Designing a minibinder against YchF

The binder covers a patch of YchF, a bacterial ribosome-binding ATPase, where strands, loops and a helical stretch present a mix of hydrophobic and charged side chains. All structures and outcomes here are computed rather than measured, so each statement about binding is a prediction drawn from a modelled interface.

Target sequence: MLGLISFLTAGEPEVRAWTIRRGTHAVDAAGAIHSDIRRGFIRAETVSYDHFREAGNMAKAKEKGWVRLEGKDYVVQDGDMLLFRFNV

Starting binder, 89 residues: DKKIKKFLSSIYKIIYKRVSDFSEEDPDLEELEEFFEDLKDDTVRELKKFFKKNGLSKESLQDAVYAIIYYLVNLKERLKELIEKRESQ

This is the structural model for those sequences.
């Protein structure tokens, strides 16, 4: 609540929310999932909460052109749906 | 691809068995963290071997590794909750 926000990730079995501080960069948000994802960070495929809610899933958001490719310094917004691409 | 699906199914079965066996050992939180990091390293290594042997793309390997890490993190959190609940009694 005080200075905290959430971002969403899609995966098996379900969508999950992750709590981070307001102002967190995408590369550091990836670290909330696992340090390997932060270490290998390439980009965050991003859909705003409002667009994701309207589209219903990532595939439909992509069809509508609502998926943004954000770099490491992108400041995550509350409710963002993120899919991280990273070097293995 | 039938080969990829069969391989991933075997990986998930192995993960489930190892986590189940581990949980029966009554682990503490430090053991939990170490176990899941070792399991992640082991499974990622096997994924890399399989994908390289079969000439599969870097993008598909990234997808598989992400799915495995995501699954392992969720399993770890569930087991962590059980350990913490037991210790609070």
């Amino acid at each position: 609540m005080l200075g905290l926000i959430s971002f969403l990730t899609a995966g098996e079995p379900e969508v999950r929310a992750w709590t981070i501080r307001r102002g967190t960069h995408a590369v550091d948000a990836a670290g909330a999932i696992h340090s390997d994802i932060r270490r290998g960070f390439i980009r965050a495929e991003t859909v705003s909460y409002d667009h994701f809610r309207e589209a219903g899933n990532m595939a439909k958001a992509k069809e509508k052109g609502w998926v943004r490719l954000e770099g490491k310094d992108y400041v995550v917004q509350d409710g963002d749906m993120l899919l991280f691409r990273f070097n293995v | 691809d039938k080969k990829i699906k069969k391989f991933l199914s075997s990986i998930y079965k192995i993960i489930y068995k190892r986590v189940s066996d581990f949980s029966e050992e009554d682990p503490d939180l430090e053991e939990l963290e170490e176990f899941f990091e070792d399991l992640k390293d082991d499974t990622v290594r096997e994924l890399k071997k399989f994908f390289k042997k079969n000439g599969l793309s870097k993008e598909s390997l990234q997808d598989a590794v992400y799915a495995i890490i995501y699954y392992l993190v969720n399993l770890k959190e569930r087991l962590k909750e059980l350990i913490e609940k037991r210790e609070s009694q």

At the start, the binder's third helix makes most of the contacts, reaching from target R16 across to target F86 and V88. Its second helix meets target H34, D36 and V88. Each candidate makes one or more changes to the binder and is compared with the running best, initially the starting design.

Q: What does E59D do in the binder's third helix?

A: E59 has no steady contact with the target. With aspartate there, the modelled interaction stays about the same, and the change is not kept. D59 only grazes target R85, probably too little for the opposite charges to matter.

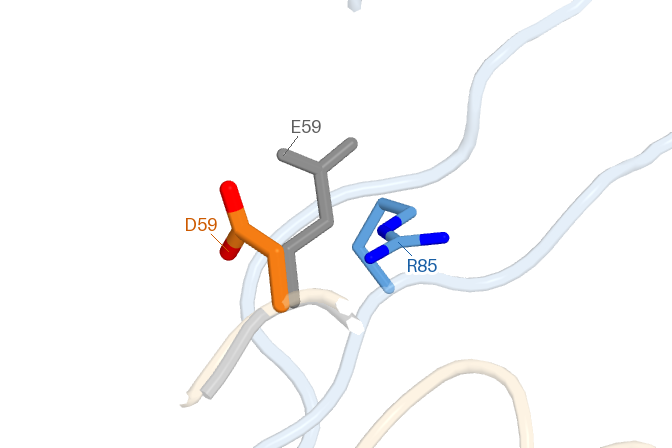
E59D beside target R85, with the old side chain in gray, the new one in orange and target residues in blue. Dashes in these pictures mark polar contacts in a single prediction; only those that persist from model to model count as bonds in the text.

Q: How does Q62F/D63Y/E77A/R78K fare?

A: In the third helix, Q62 hydrogen-bonds to the backbone of target F86 and rests against target F86 and V88, while D63 forms a salt bridge with target R85. E77 and R78 brush target R16 and P13, respectively. The modelled interaction gets weaker, and the candidate is dropped. It has no reliable placement on the target. Swapping two polar partners for bulky rings may be the cause, but no single change can be blamed.

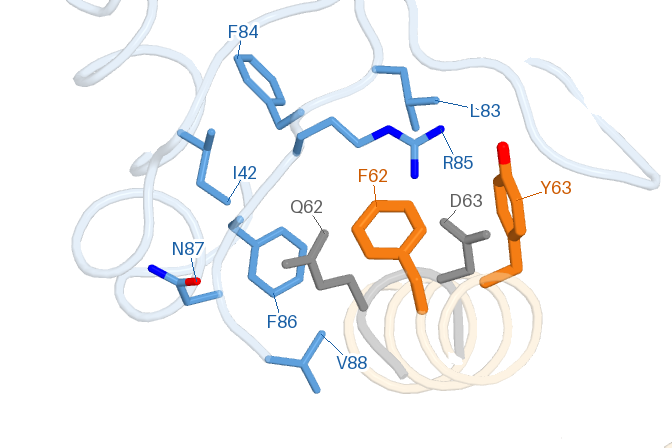
Q62F/D63Y near target F84, R85, F86 and V88.

Q: What about N74T, further along that helix?

A: N74 hydrogen-bonds to target R16. The modelled interaction is essentially unchanged, so the starting design stays. Threonine's hydroxyl keeps the bond, and binder Y70 now also leans on that arginine. Either small polar side chain seems able to serve here.

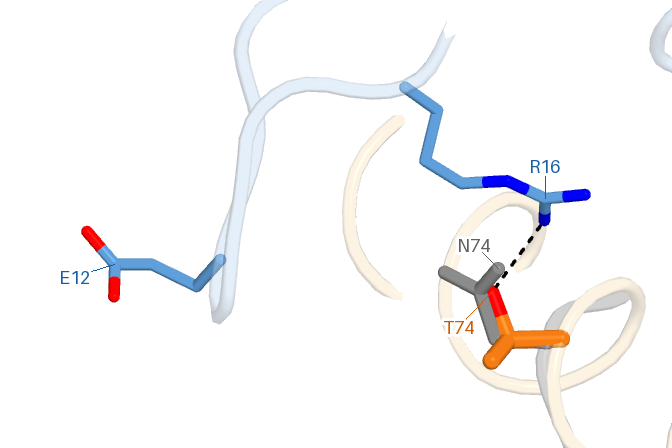
N74T with target E12 and R16.

Q: What follows from Y70P?

A: Y70, in the third helix, hydrogen-bonds to target T9 and the backbone of target T9 and E14, and lies against target G11 and E12. The modelled interaction gets stronger, making this the running best. P70 gives up those contacts and sits against target W18. Binder Y66 gains packing and a backbone hydrogen bond at target F84, and binder I69 reaches target I37. Proline usually strains a helix, so the benefit may come from removing a large ring and letting the helix settle onto the hydrophobic surface.

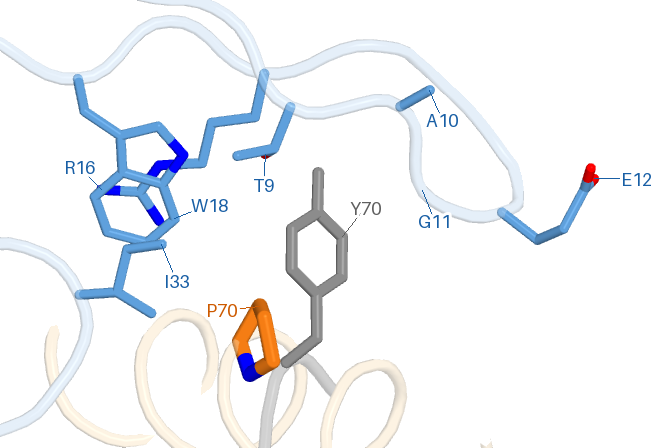
Y70P among target T9, G11, E12, R16 and W18.

Q: Where does Y66Q lead?

A: Y66, also in the third helix, nestles among target I37, L83, F84 and F86 and hydrogen-bonds to the backbone of target L82 and F84. Glutamine makes the modelled interaction weaker and is not kept. Q66 holds on to target L83, F84 and F86 but loses I37 and the bond to L82. Binder E37 also loses its hydrogen bond to target H34. A slim polar side chain probably fills this hydrophobic site less well than a ring.

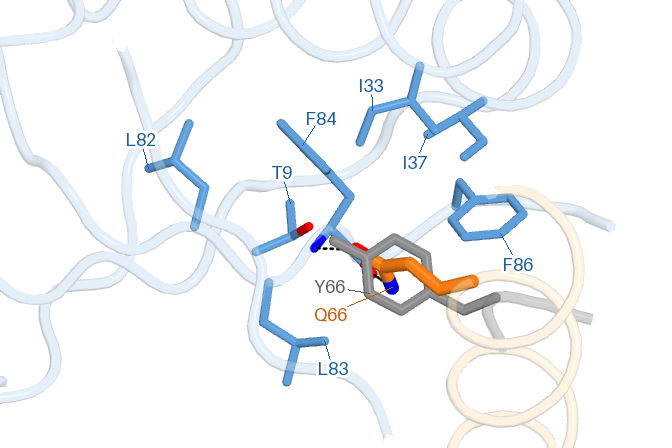
Y66Q amid target I37, L82, L83, F84 and F86.

Q: What is the effect of D63E?

A: D63 forms the salt bridge with target R85. This time the modelled interaction gets stronger, and E63 is carried forward. The bridge persists and binder L61 now touches target V88, although binder Q62 loses its bond to the target F86 backbone. Glutamate's extra length may let the charges pair more comfortably.

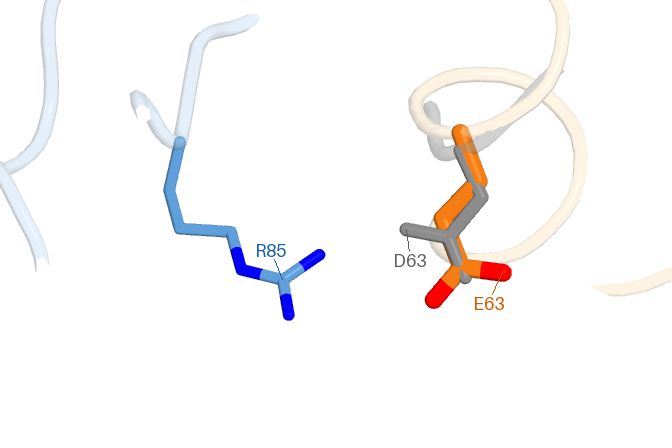
D63E facing target R85.

Q: And Y66N?

A: Y66 still spans target I37, L83, F84 and F86, with its backbone bonds to target L82 and F84. The modelled interaction becomes much weaker, so tyrosine stays. The binder has no dependable pose. Asparagine is shorter than glutamine and likely leaves even more of the site empty.

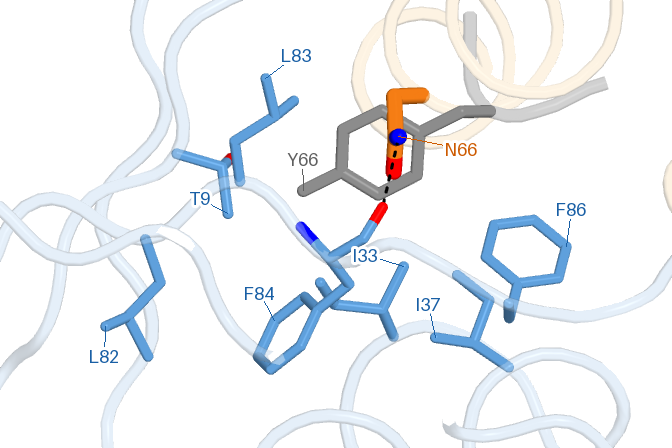
Y66N with target I37, L82, L83, F84 and F86.

Q: What comes of Y12K/Q62S?

A: Y12, in the first helix, makes no lasting target contact. Q62 now hydrogen-bonds to target R85 and lies along target R85, F86 and V88. A much weaker modelled interaction results, and neither change is kept. The model cannot place the binder with confidence. Serine may be too short to replace Q62, though losing Y12 could also disturb the binder's own fold.

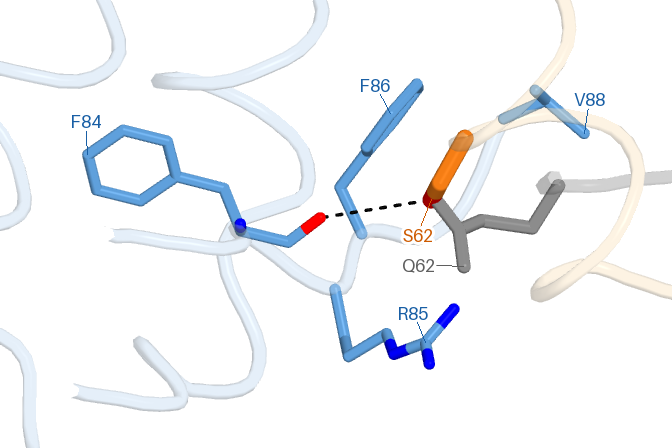
Q62S near target F84, R85, F86 and V88.

Q: What happens with E59D/Q62S?

A: E59 has no regular partner on the target, while Q62 engages target R85, F86 and V88. The modelled interaction gets much weaker, and the running best stands. Again the pose is uncertain. E59D alone made little difference in the starting design, which points toward Q62S without isolating it.

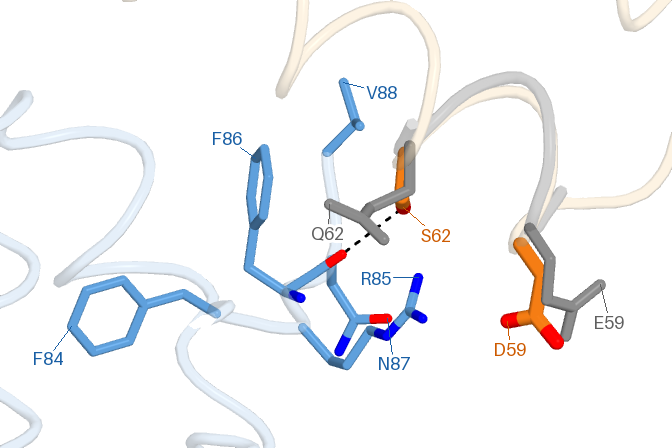
E59D/Q62S beside target F84, R85, F86 and V88.

Q: How does the interface respond to V65F?

A: V65, in the third helix, fits against target F86 and V88. With phenylalanine the modelled interaction is far weaker, so valine remains. No trustworthy pose emerges. Both residues are hydrophobic, so size is the likely problem: the ring may hold the helix away from the target.

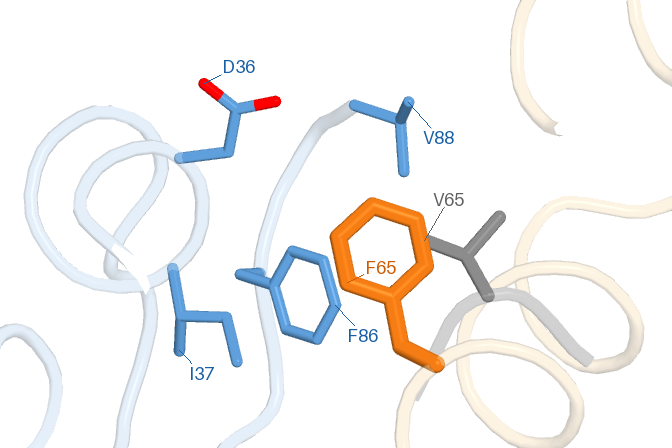
V65F among target D36, I37, F86 and V88.

Q: What does D28N do in a binder loop?

A: D28 makes no steady target contact. The modelled interaction hardly moves, and the change is set aside. N28 also stays clear of the target, which probably explains why removing the charge matters so little.

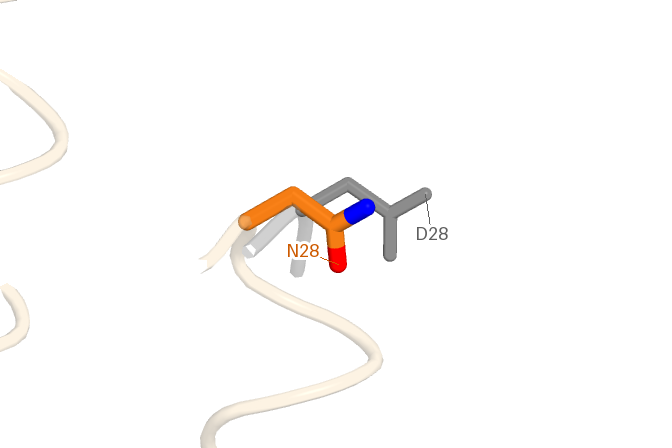
D28N, with no target residue close enough to be drawn.

Q: How does Q62S/Y66Q turn out?

A: Q62 covers target R85, F86 and V88, and Y66 occupies the site between target I37 and residues L82 to F86. The modelled interaction gets much weaker, and the pair is discarded. The binder has no convincing placement. Y66Q alone was a milder setback in an earlier design, so shortening Q62 plausibly adds to the loss.

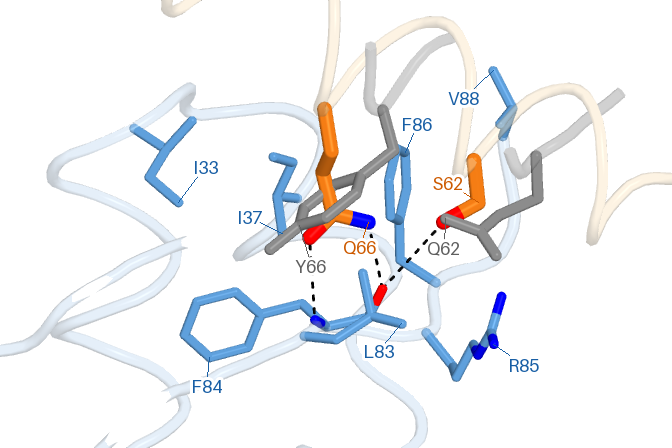
Q62S/Y66Q with target I37, L83, F84, R85, F86 and V88.

Q: What is the result of P70I/N74T?

A: P70 rests on target W18, and N74 hydrogen-bonds to target R16. The modelled interaction gets stronger, and both changes enter the running best. I70 touches target T9 as well as W18, and T74 keeps the hydrogen bond. Binder K40 and K48 stop packing against target D36 and V88, respectively. Isoleucine offers more hydrophobic surface and suits a helix better than proline. Since N74T was neutral earlier, P70I is the likelier contributor, though it is not tested alone.

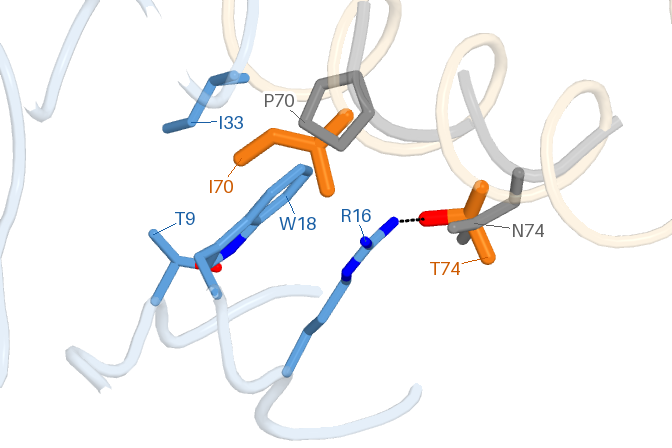
P70I/N74T beside target T9, R16, W18 and I33.

Q: What about E37D/V44T/Y66S/E77D?

A: In the second helix, E37 hydrogen-bonds to target H34 and V44 skims target V88. Y66 fills its hydrophobic site, and E77 now forms a salt bridge with target R16. Together the changes leave the modelled interaction much weaker, and none is kept. D37 only brushes target H34, T44 still skims V88, and D77 retains the bridge. S66 touches only target F86. A new salt bridge from binder E59 to target R85 does not compensate. Y66S is a likely culprit given the other replacements there, but the changes are not separated.

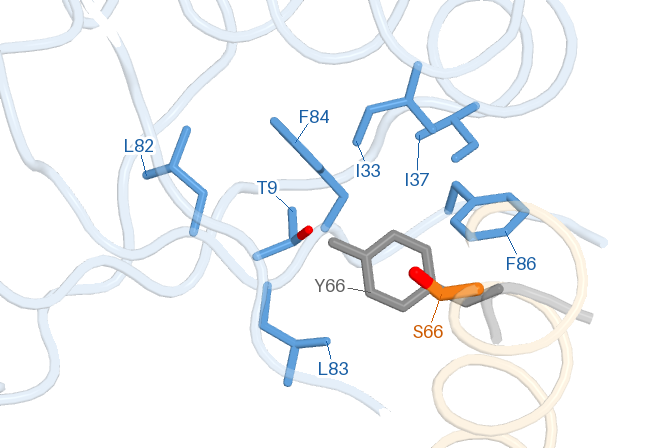
Y66S amid target I37, L82, L83, F84 and F86.

Q: What does T74I bring?

A: T74 hydrogen-bonds to target R16. The modelled interaction gets weaker, so threonine stays. I74 lies against the arginine but has no polar group to bond with it. That bond, which asparagine and threonine both provide, appears to be worth more than the packing.

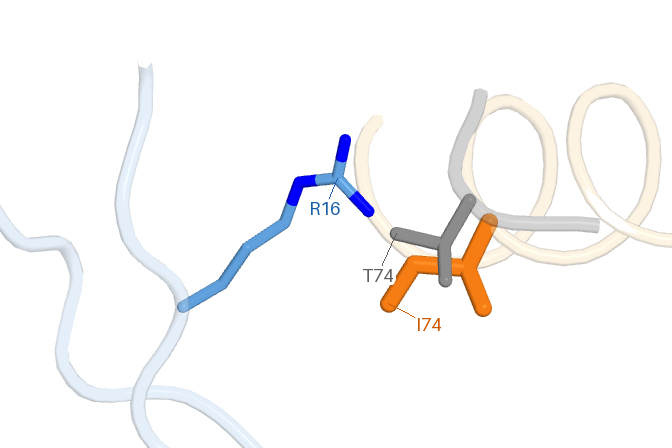
T74I next to target R16.

Q: How does E77D fare by itself?

A: E77 pairs with target R16 through a salt bridge. Here the modelled interaction gets stronger, and D77 joins the running best. The bridge remains, and binder R78 gains another with target E14. The shorter acid may draw this part of the helix into a position where both charge pairs can form.

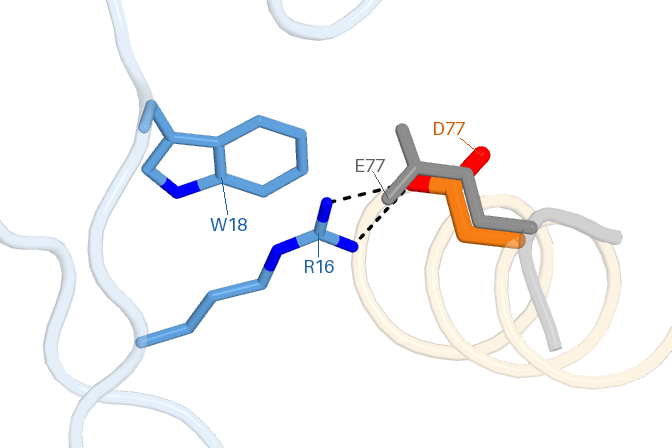
E77D near target R16 and W18.

Q: What follows from Y16R/V44I/K58D/L82R?

A: Binder Y16, in the first helix, and binder K58 and L82, in the third, have no steady target contacts. V44 only skims target V88. The modelled interaction gets stronger, and all four changes are carried forward. I44 lightly touches target D36 and V88, binder K40 now rests against target H34, and the other three new residues still have no steady partner. These small differences do not clearly explain the gain or assign it to one change.

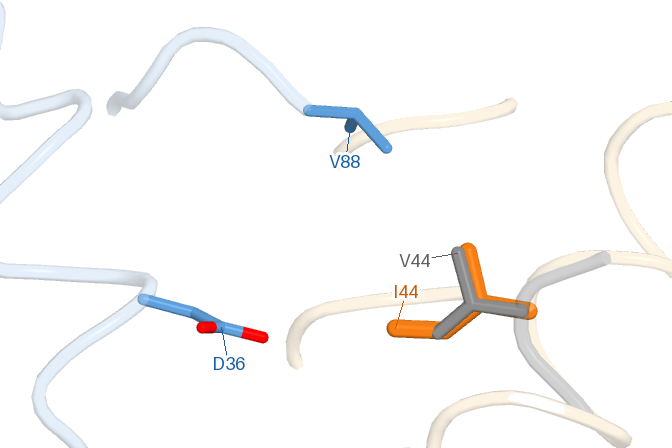
V44I with target D36 and V88.

Q: What is the effect of Y71F?

A: Y71, in the third helix, lies against target P13. The modelled interaction stays about level, and tyrosine is retained. F71 has no steady target contact, suggesting that the touch on this loop contributes little.

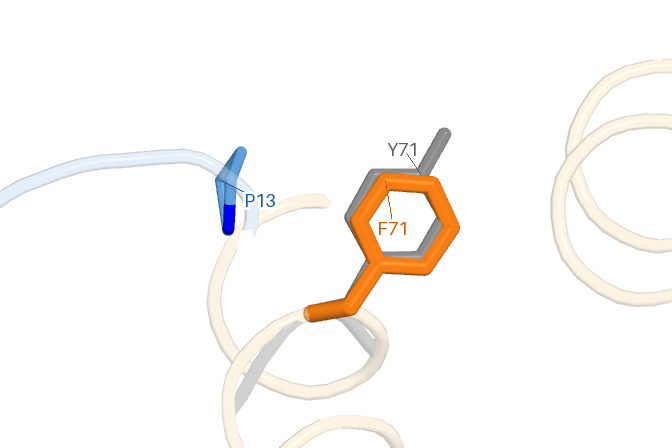
Y71F beside target P13.

The overall best design is the one produced by Y16R/V44I/K58D/L82R, which also carries D63E, Y70I, N74T and E77D relative to the start. Its modelled interaction is much stronger than the starting design's, and its interface is predicted with confidence.

Final sequence: DKKIKKFLSSIYKIIRKRVSDFSEEDPDLEELEEFFEDLKDDTIRELKKFFKKNGLSDESLQEAVYAIIIYLVTLKDRLKERIEKRESQ

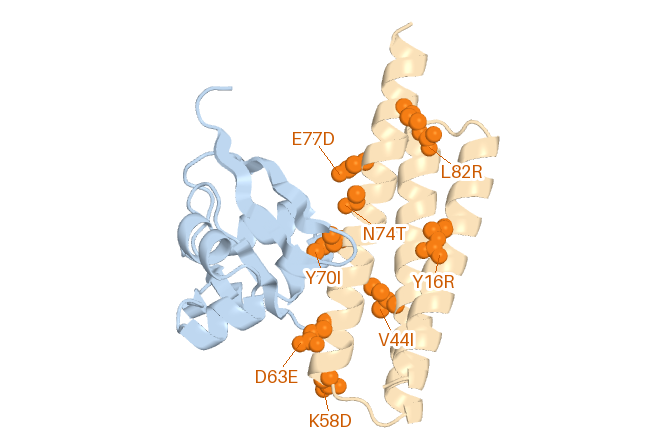
The whole final complex, with the target in pale blue, the binder in pale orange and side chains that differ from the start as orange spheres.

For this target, the predictions favor a helix with a closely fitted hydrophobic middle. Tyrosine at binder position 66 packs among target I37, L83, F84 and F86 while hydrogen-bonding to the strand backbone. Around it, the preferred design has compact valine at 65 against target F86 and V88, isoleucine at 69 against target H34 and I37, and isoleucine at 70 against target T9 and W18.

On either side, the predictions favor polar partners of the right length. Binder Q62 and E63 engage target R85, T74 and D77 engage target R16, and R78 pairs with target E14. From the second helix, E37 and K40 meet target H34 and D36.

The predictions argue against smaller polar residues at binder position 66, a large ring at 65, the original tyrosine at 70 and a purely hydrophobic residue at 74. Glutamine at 62 is also best left in place: every candidate replacing it has a weaker modelled interaction, although each carries other changes too.